# Binder mutations against an Acinetobacter surface-adhesin E family protein

The target is a surface-adhesin E family protein from Acinetobacter; the sequence used here may be one domain of it.

Target sequence: MSNVCLITFWYSLFIHVERRMNKLLFIALLLLGTNSLAATWEKVGENNASKYYFDSDSITPVNFKGKNIIKAWEKVVVKKPNGNTYKINDEVLSLTYFDCGSRLSGTKEIVTKRNGREIEDLSVSTNYPSLNDVVPESATEATFNSVCTTYQIKTGTRS

Starting binder, a 63-residue minibinder: MKLIRYYDKLMYLDEDEAERVIDEIEEYYLEKYPFSDEEREEFLEEVKELRHLVFLGVMKNER

In silico complex, binder last:
């Protein structure tokens, strides 16, 4: 068999597989949305320590001990060293639960990215995160208000 | 052992104080508690989880 026949055969097979993969990817994007491709980072604020964002497309209902609250992804981009744990330019993603009515929030999962790579993915080992009071005039309060307002606008609810 | 219970207290401290308290917790248990090798590895992983949660909270509580 000549090398041209083998190459043509592999190209035909590759094109068919690629066409099927593209259809499946398109359907997946329509039905689920790829979180990495569909993330919409809205800047909430910035202080000397960090820049703060939330993903407005990630805001979804979640059950918290029988109560329906919301969760969303946040991002903190580190500007100054924070203990021995977070370094300058780290992207610290957190899946955060927000109780808009009670003004409580808590962290369920943390993903740390450094130099373009995920270096840590930590989920709280309990079924539910601890929820804590939103500290006034903090980055947490700015994010909380933005997330809760965005959810109200998107769903037409008032809380 | 569930070190996560300290998170709700430590995230409101100053950065330097939070680091010092976590270091003291770690040192205390490593010195006083007779861990097996497996228990020691699990404990150190719990300390790591605690540090990540605490320092994220400290950052987010900055004004």
């Amino acid at each position: 068999m000549s090398n041209v026949c083998l190459i043509t055969f592999w190209y035909s097979l590759f094109i068919h597989v690629e066409r099927r993969m593209n259809k499946l990817l398109f359907i997946a994007l329509l039905l689920l949305g790829t979180n990495s491709l569909a993330a919409t980072w809205e800047k909430v604020g910035e202080n000397n320590a960090s820049k703060y964002y939330f993903d407005s497309d990630s805001i979804t209902p979640v059950n918290f001990k029988g109560k329906n609250i919301i969760k969303a992804w946040e991002k903190v981009v580190v500007k100054k060293p924070n203990g021995n744990t977070y370094k300058i330019n780290d992207e610290v993603l957190s899946l955060t639960y927000f109780d808009c009515g009670s003004r409580l929030s808590g962290t369920k999962e943390i993903v740390t990215k450094r130099n373009g790579r995920e270096i840590e993915d930590l989920s709280v080992s309990t079924n539910y995160p601890s929820l804590n009071d939103v500290v006034p005039e903090s980055a947490t309060e700015a994010t909380f208000n933005s997330v809760c307002t965005t959810y109200q606008i998107k769903t037409g609810t008032r809380s | 052992m569930k070190l996560i219970r300290y998170y709700d207290k430590l995230m409101y401290l100053d950065e330097d104080e939070a680091e010092r308290v976590i270091d003291e917790i770690e040192e205390y248990y490593l010195e006083k508690y007779p861990f097996s090798d497996e228990e020691r590895e699990e404990f150190l992983e719990e300390v790591k989880e605690l540090r990540h949660l605490v320092f994220l909270g400290v950052m987010k509580n900055e004004r």

Every structure and every effect on binding described below is a computational inference, not an observation.

## Met11→Asn, Glu19→Leu, Leu53→Met, Phe55→Leu

The first round makes these four mutations together, and the variant ranks far worse than the starting design, which remains the parent. In the parent, Met11 on helix 1 packs against target Asn132, while Glu19 on helix 2 only grazes Gly83 and Asn84. On helix 3, Leu53 lies against target Thr107, Ile110 and Val124, and Phe55 covers the loop from Asn82 to Tyr86. The variant has no reliable predicted placement, so its new contacts cannot be read. Altering three packing side chains at once may spoil the fit, but the round cannot say which change matters.

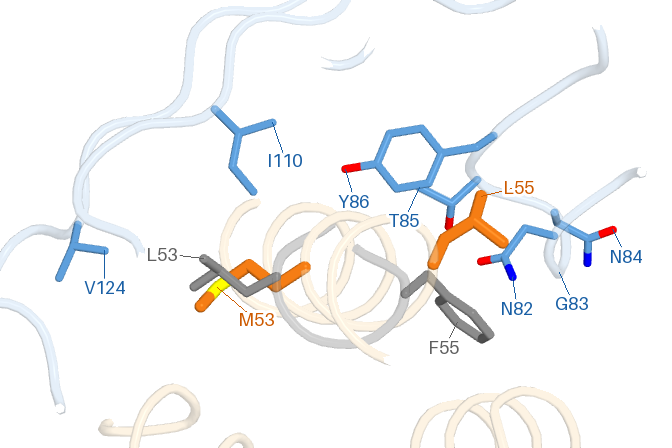
Leu53→Met and Phe55→Leu, with the old side chains in gray, the new ones in orange and target residues including Asn82, Tyr86, Ile110 and Val124 in blue; the variant is laid onto the earlier design's pose. These views use one predicted model apiece and draw its polar contacts as dashes; the description keeps to bonds found in a majority of the models.

## Lys60→Pro

This single mutation near the end of helix 3 is predicted to be very harmful, and the parent is unchanged. Lys60 forms a salt bridge with target Glu74, and its backbone hydrogen-bonds with Ala139 and Thr140. Proline has no backbone N–H to offer and tends to disrupt helices, which probably explains the result. The model finds no dependable placement for the variant, so the loss of individual contacts cannot be confirmed.

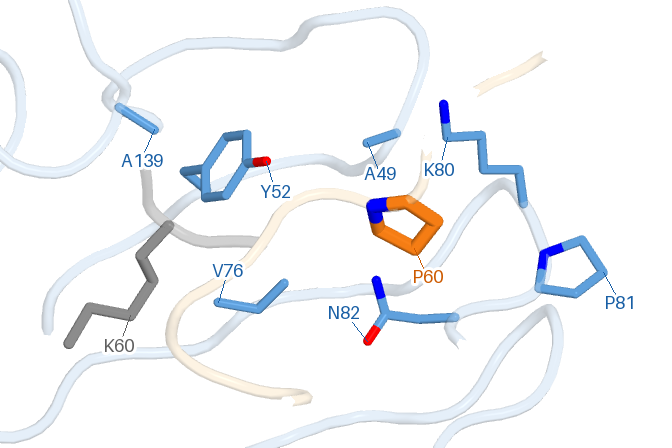
Lys60→Pro near target Tyr52, Val76, Asn82 and Ala139, with the variant laid onto the earlier design's pose.

## Phe55→Met

Here predicted affinity falls sharply, and the mutation is not kept. Phe55 sits on helix 3 with its ring against target Asn82, Gly83, Thr85 and Tyr86. Methionine is also hydrophobic, but it is flexible and has no aromatic ring, and it may suit this largely polar loop less well. That remains a guess, because the predicted complex is again too uncertain to show where Met55 would go.

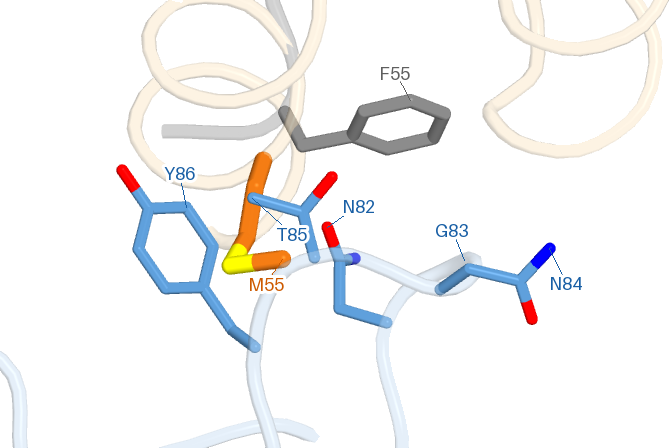
Phe55→Met beside the target loop Asn82, Gly83, Asn84, Thr85 and Tyr86, with the variant laid onto the earlier design's pose.

## Lys2→Asp

The variant with this mutation comes out ahead in the prediction and becomes the new parent. Residue 2 lies in the loop before helix 1 and has no steady contact with the target as either lysine or aspartate. The differences appear elsewhere: the side chain of Glu19 now hydrogen-bonds to the backbone of target Asn84 and packs on that residue, His52 gains a side-chain hydrogen bond to Tyr86, and Phe55 loses its packing on Thr85. Nothing in the contacts links these shifts directly to residue 2, so the cause stays open.

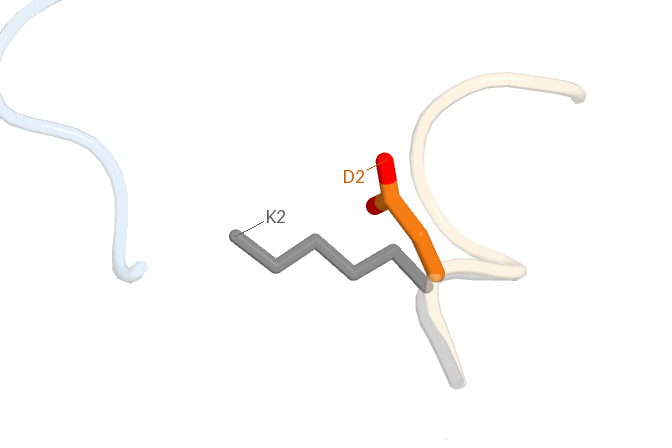
Lys2→Asp in the binder's opening loop, with no target residue close enough to be drawn.

## His52→Tyr, Leu53→Phe

With these two neighboring mutations on helix 3, predicted binding is stronger, and both are carried forward. His52 already packs on target Thr85, Tyr86, Glu120 and Leu122; Tyr52 keeps those contacts and the backbone hydrogen bond to Tyr86, and adds Thr112. Phe53 keeps the contacts Leu53 made with Thr107, Ile110 and Val124, and extends to Leu122 and Ser123. The larger aromatic side chains probably cover more of this surface, though the round does not separate their contributions.

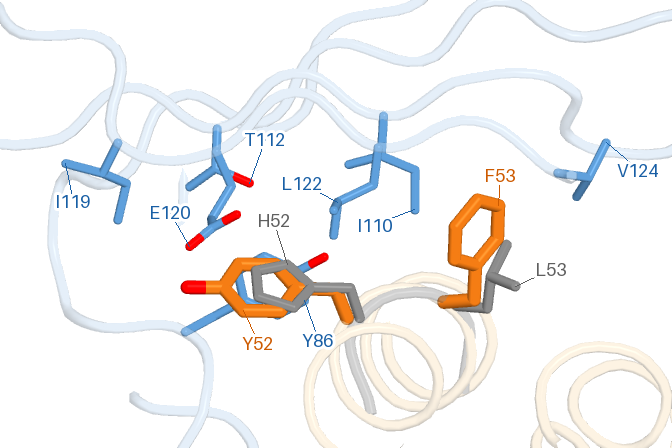
His52→Tyr and Leu53→Phe facing target Tyr86, Ile110, Thr112, Glu120, Leu122 and Val124.

## Glu62→Ala

On its own, this mutation is predicted to be harmless, neither gaining nor losing noticeably, and the parent stays as it is. Glu62 lies in the loop after helix 3 and makes only slight contact with target residues such as Asn47 and Ala139. Ala62 does much the same. Nearby, Arg63 loses a side-chain hydrogen bond to the backbone of Pro136. Since glutamate contributes so little here, its removal plausibly costs little.

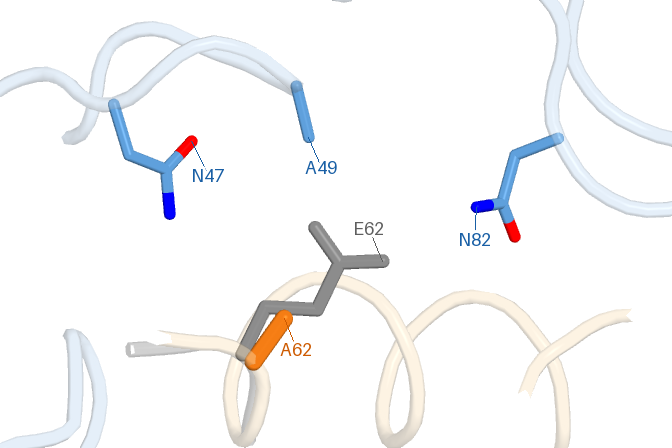
Glu62→Ala near target Asn47, Ala49 and Asn82.

## Met11→Glu, Lys60→Arg, Asn61→Lys, Glu62→Asp

This combination ranks worse than the parent and is set aside. Glu11 no longer packs properly on target Asn132, and Lys61 keeps its packing on Val135 but loses the hydrogen bond Asn61 made to Thr140. Other contacts improve: Arg60 retains the salt bridge with Glu74 and adds hydrogen bonds to Ser94 and Thr107, while the backbone of Asp62 bonds with that of Ala139. The losses at 11 and 61 may outweigh these gains, but no single mutation can be blamed.

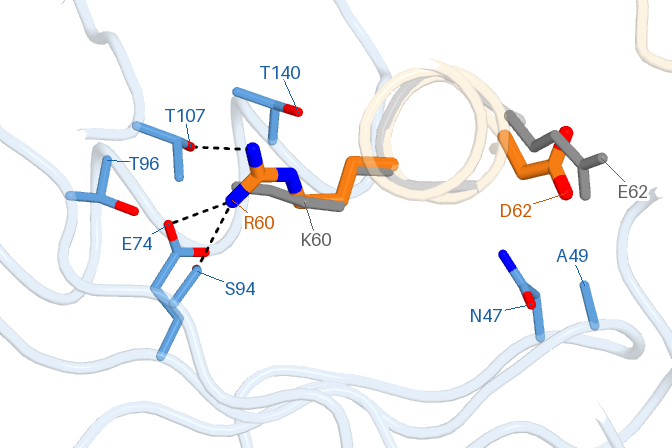
Lys60→Arg and Glu62→Asp near target Asn47, Glu74, Ser94, Thr107 and Thr140.

## Asp8→Lys, Glu49→Lys, Phe55→Ser, Lys60→Met

Predicted affinity barely moves with these four mutations, and the parent is retained. Lys8 packs on target Ser130 and Asn132, where Asp8 touched only Asn132. Lys49 exchanges packing on Leu122 for contact with Ser123, including a hydrogen bond to its backbone. Ser55 gives up Asn82 and Gly83 but rests on Thr85 and Tyr86. Met60 loses the salt bridge with Glu74, packs on target Tyr52, Val76 and Ala139, and keeps its backbone bonds. Gains and losses appear to balance.

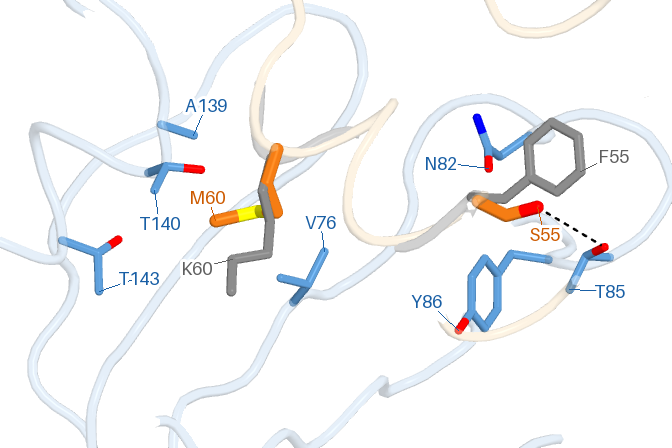
Lys60→Met and Phe55→Ser near target Val76, Asn82, Thr85, Tyr86, Ala139 and Thr140.

## Asp2→Glu, Phe53→Arg, Phe55→Leu, Arg63→Thr

Together these mutations put the variant far behind in the prediction, so none is adopted. The binder shifts to a different pose. Arg53 only brushes target Thr107 and Asn132, whereas Phe53 packed on Ile110, Leu122 and Val124; a charged side chain is probably a poor match for that hydrophobic surface. Leu55 moves onto Val76, Val78, Tyr86 and Val92, and Thr63 loses the contacts of Arg63 with Pro136 and Glu137. The separate effects cannot be untangled.

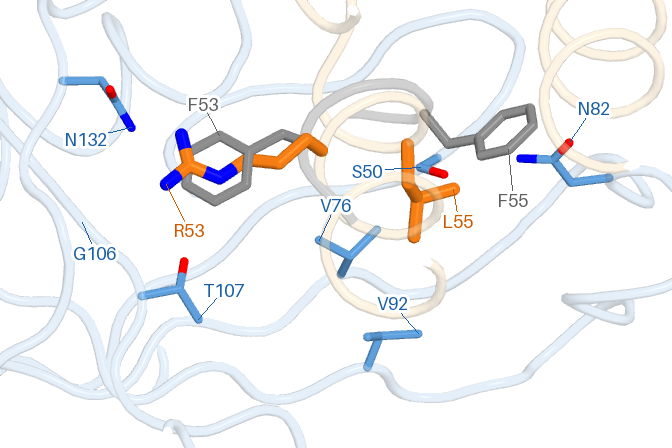
Phe55→Leu and Phe53→Arg near target Val76, Asn82, Val92, Thr107 and Asn132, with the old binder laid onto the new pose.

## Glu49→Tyr, Phe55→Leu

This pair is predicted to be very harmful, and the parent stands. The contacts alone would not suggest it: Tyr49 packs on target Ile110, Leu122 and Val124 and hydrogen-bonds to the backbone of Val124, while Leu55 packs on Val76, Tyr86 and Val92. The whole pose has changed, however, and Leu55 has left the loop at Asn82 and Gly83. Perhaps hydrophobic leucine favors the valine-rich strands over that polar loop, but Tyr49 could equally contribute to the shift.

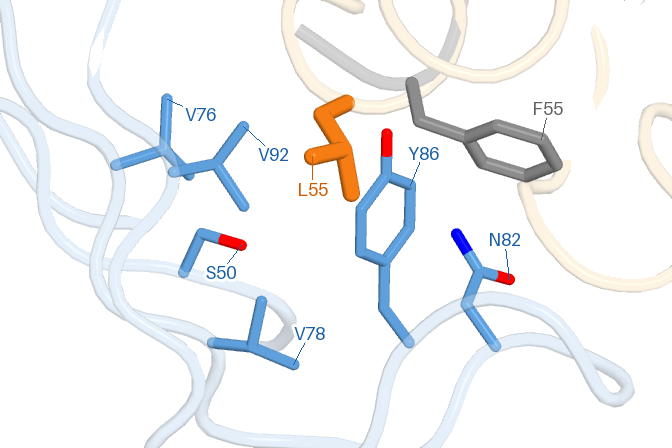
Phe55→Leu near target Val76, Val78, Asn82, Tyr86 and Val92, with the old binder laid onto the new pose.

## Lys60→Gln, Arg63→Lys

The two mutations leave the ranking essentially level, and the parent does not change. Gln60 lacks the positive charge that paired with target Glu74, yet its backbone still bonds with Ala139 and Thr140. Lys63 stays packed on Glu137 but loses the side-chain hydrogen bond to the backbone of Pro136. The surviving backbone bonds may be what holds this end of helix 3 in place.

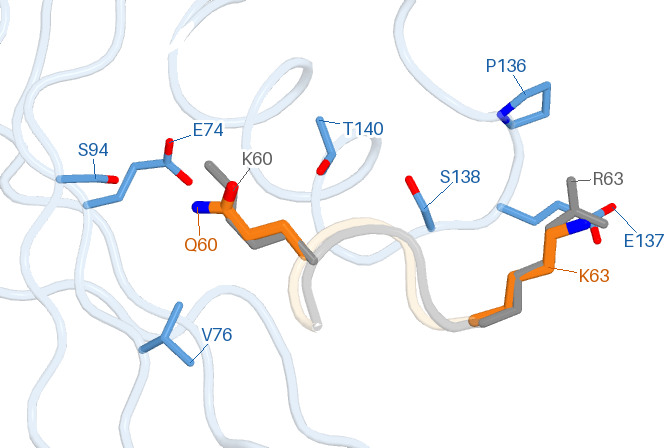
Lys60→Gln and Arg63→Lys near target Glu74, Ser94, Pro136, Glu137 and Thr140.

## Phe55→Ser, Lys60→Met

Again the prediction shows no real change, and neither mutation is carried forward. Ser55 packs on target Thr85 and Tyr86 and hydrogen-bonds to Thr85, but gives up Asn82 and Gly83. Met60 replaces the salt bridge with Glu74 by packing on target Tyr52, Val76 and Ala139, with its backbone bonds intact. Small, polar serine may be compatible with the loop in a way that leucine and methionine are not, although it is seen only alongside Met60.

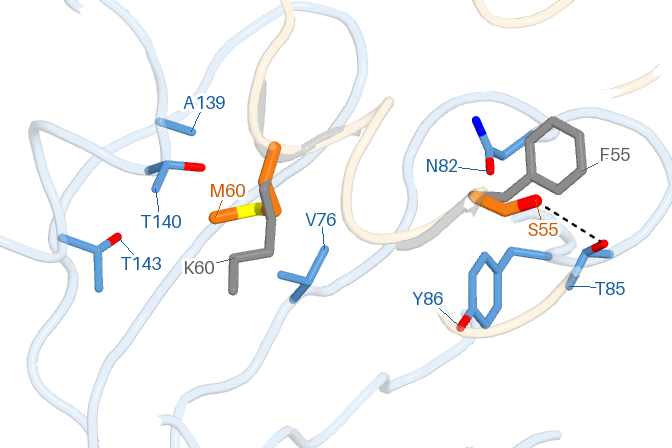
Lys60→Met and Phe55→Ser near target Val76, Thr85, Tyr86, Ala139 and Thr140.

## Lys60→Gln

Tested alone, this mutation is predicted to be harmless, with no meaningful gain, so Lys60 stays in the parent. Gln60 exchanges the salt bridge with target Glu74 for a hydrogen bond to the same residue, and the backbone bonds with Ala139 and Thr140 persist. A neutral polar side chain can apparently stand in for lysine here.

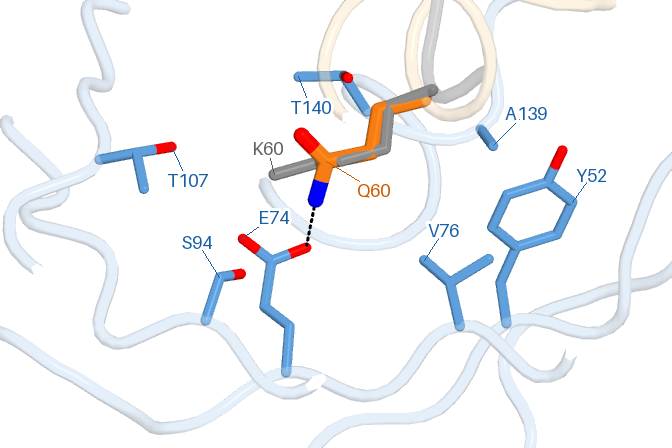
Lys60→Gln near target Tyr52, Glu74, Ser94, Ala139 and Thr140.

## Lys48→Phe, Phe53→Val

Predicted binding is far weaker with this pair, and the parent is kept. Phe48 still packs on target Glu120 but cannot form the salt bridge that Lys48 makes with it. Val53 barely reaches Ile110, losing the broad packing of Phe53 on Thr107, Ile110, Leu122, Ser123 and Val124. Lost charge pairing and a smaller side chain both offer plausible reasons, and the round does not separate them.

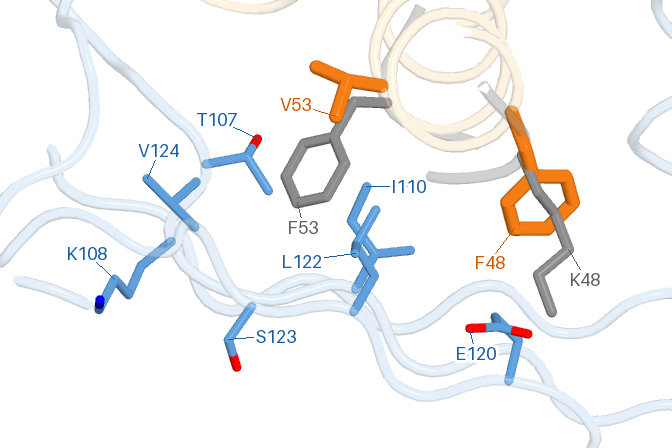
Phe53→Val and Lys48→Phe near target Thr107, Ile110, Glu120, Leu122 and Val124.

## Ile4→Leu, Tyr7→Leu, Glu15→Gln, Glu62→Ala

This set ranks better than the parent, and all four mutations are carried forward. On helix 1, Leu4 packs on target Val124, which Ile4 scarcely reached, while Leu7 loses the hydrogen bond Tyr7 made to the backbone of Thr107. On helix 2, Gln15 still packs on Asn82 and Gly83, but its hydrogen bond moves from the backbone of Gly83 to Asn82. Ala62 was neutral when tested alone, so the gain more likely involves the other three; the firmer hydrophobic contact of Leu4 is one candidate.

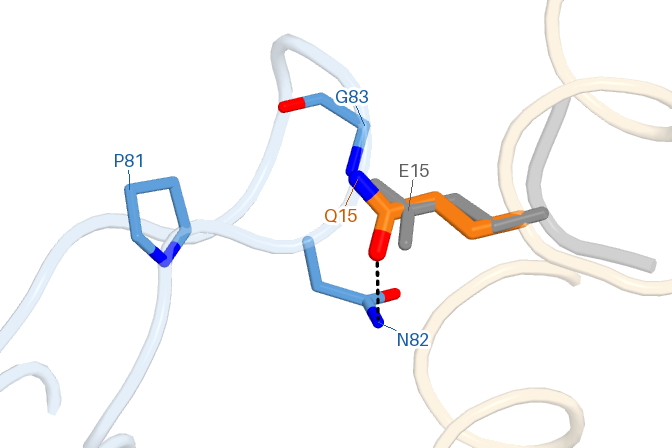
Glu15→Gln beside target Pro81, Asn82 and Gly83.

## Arg51→Glu, Tyr52→Trp, Phe53→Tyr, Lys60→Glu

The four mutations together are predicted to be severely harmful, and the parent remains in place. No trustworthy placement emerges, so the new contacts are unknown. In the parent, Tyr52 and Phe53 cover target residues from Thr85 to Val124, and Lys60 pairs with Glu74. Glu60 would put like charges near each other, a possible source of trouble, but the changes at 51, 52 and 53 may matter as much.

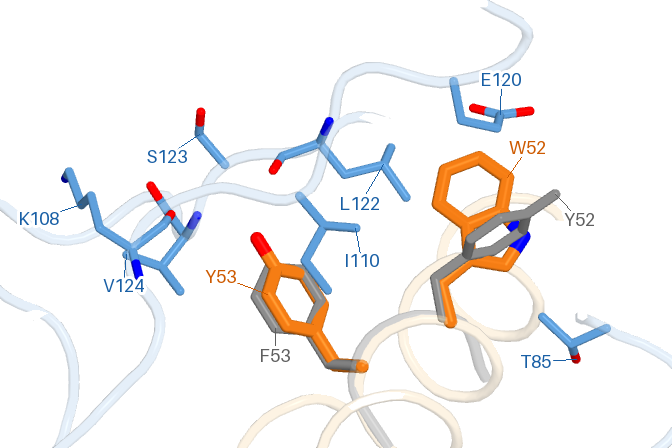
Tyr52→Trp and Phe53→Tyr near target Thr85, Ile110, Glu120, Leu122 and Val124, with the variant laid onto the earlier design's pose.

## Leu56→Ala

Shortening this helix 3 side chain makes little difference to the predicted ranking, and Leu56 is retained. Leu56 packs on target Val76, Tyr86, Val92 and Ile110; Ala56 keeps only Tyr86. Neighbors take up some of the lost contact, with Met59 packing on Val92 and Lys60 on Val76, and Lys60 also hydrogen-bonding to Ser94. This may explain why so large a trim costs so little.

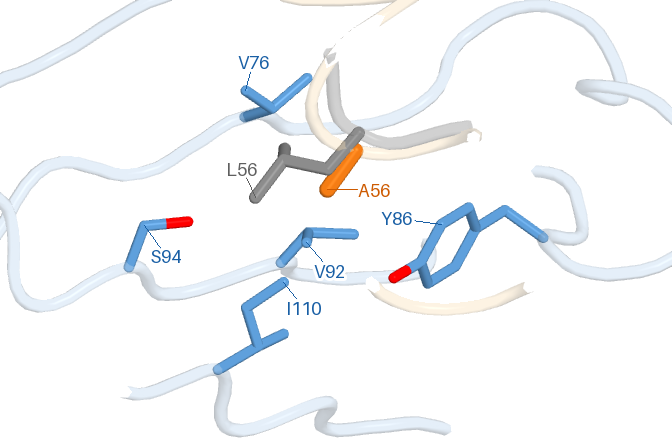
Leu56→Ala near target Val76, Tyr86, Val92, Ser94 and Ile110.

## The final design

The overall best is the parent left by the last round. It carries Lys2→Asp, Ile4→Leu, Tyr7→Leu, Glu15→Gln, His52→Tyr, Leu53→Phe and Glu62→Ala, and ranks far better than the starting design in the prediction.

Final binder: MDLLRYLDKLMYLDQDEAERVIDEIEEYYLEKYPFSDEEREEFLEEVKELRYFVFLGVMKNAR

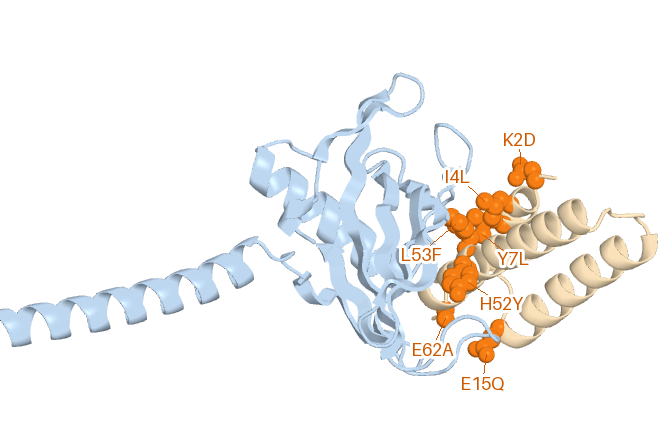
The whole final complex, with the target in pale blue, the binder in pale orange and the side chains that differ from the start shown as orange spheres.

## What this target wants from a binder

The predictions favor a helix 3 that carries most of the interface. Position 53 wants a large, nonpolar aromatic side chain against target Ile110, Leu122 and Val124: phenylalanine arrives in a successful pair, while arginine, valine and tyrosine all appear in losing combinations. Tyrosine at 52 suits the neighboring surface around Tyr86 and Glu120, and lysine at 48 is worth keeping opposite Glu120, though neither has been tested alone.

At position 55, phenylalanine is the safest choice beside the Asn82–Tyr86 loop. Methionine fails alone and leucine fails in every combination tried, yet serine is tolerated alongside other changes, so an aromatic ring is not strictly required. At position 60, the backbone bonds to Ala139 and Thr140 seem to matter more than the salt bridge: glutamine is tolerated alone and methionine in combination, but proline should be avoided, and glutamate is a doubtful choice near Glu74. Position 56 has room for a smaller side chain.

On the first two helices, leucine at 4 and glutamine at 15 belong to a favorable set, without individual proof. Methionine at 11 is best left alone, since both polar replacements occur in losing groups. Finally, Lys2→Asp shows that a residue away from the interface can improve the prediction without its contacts revealing why.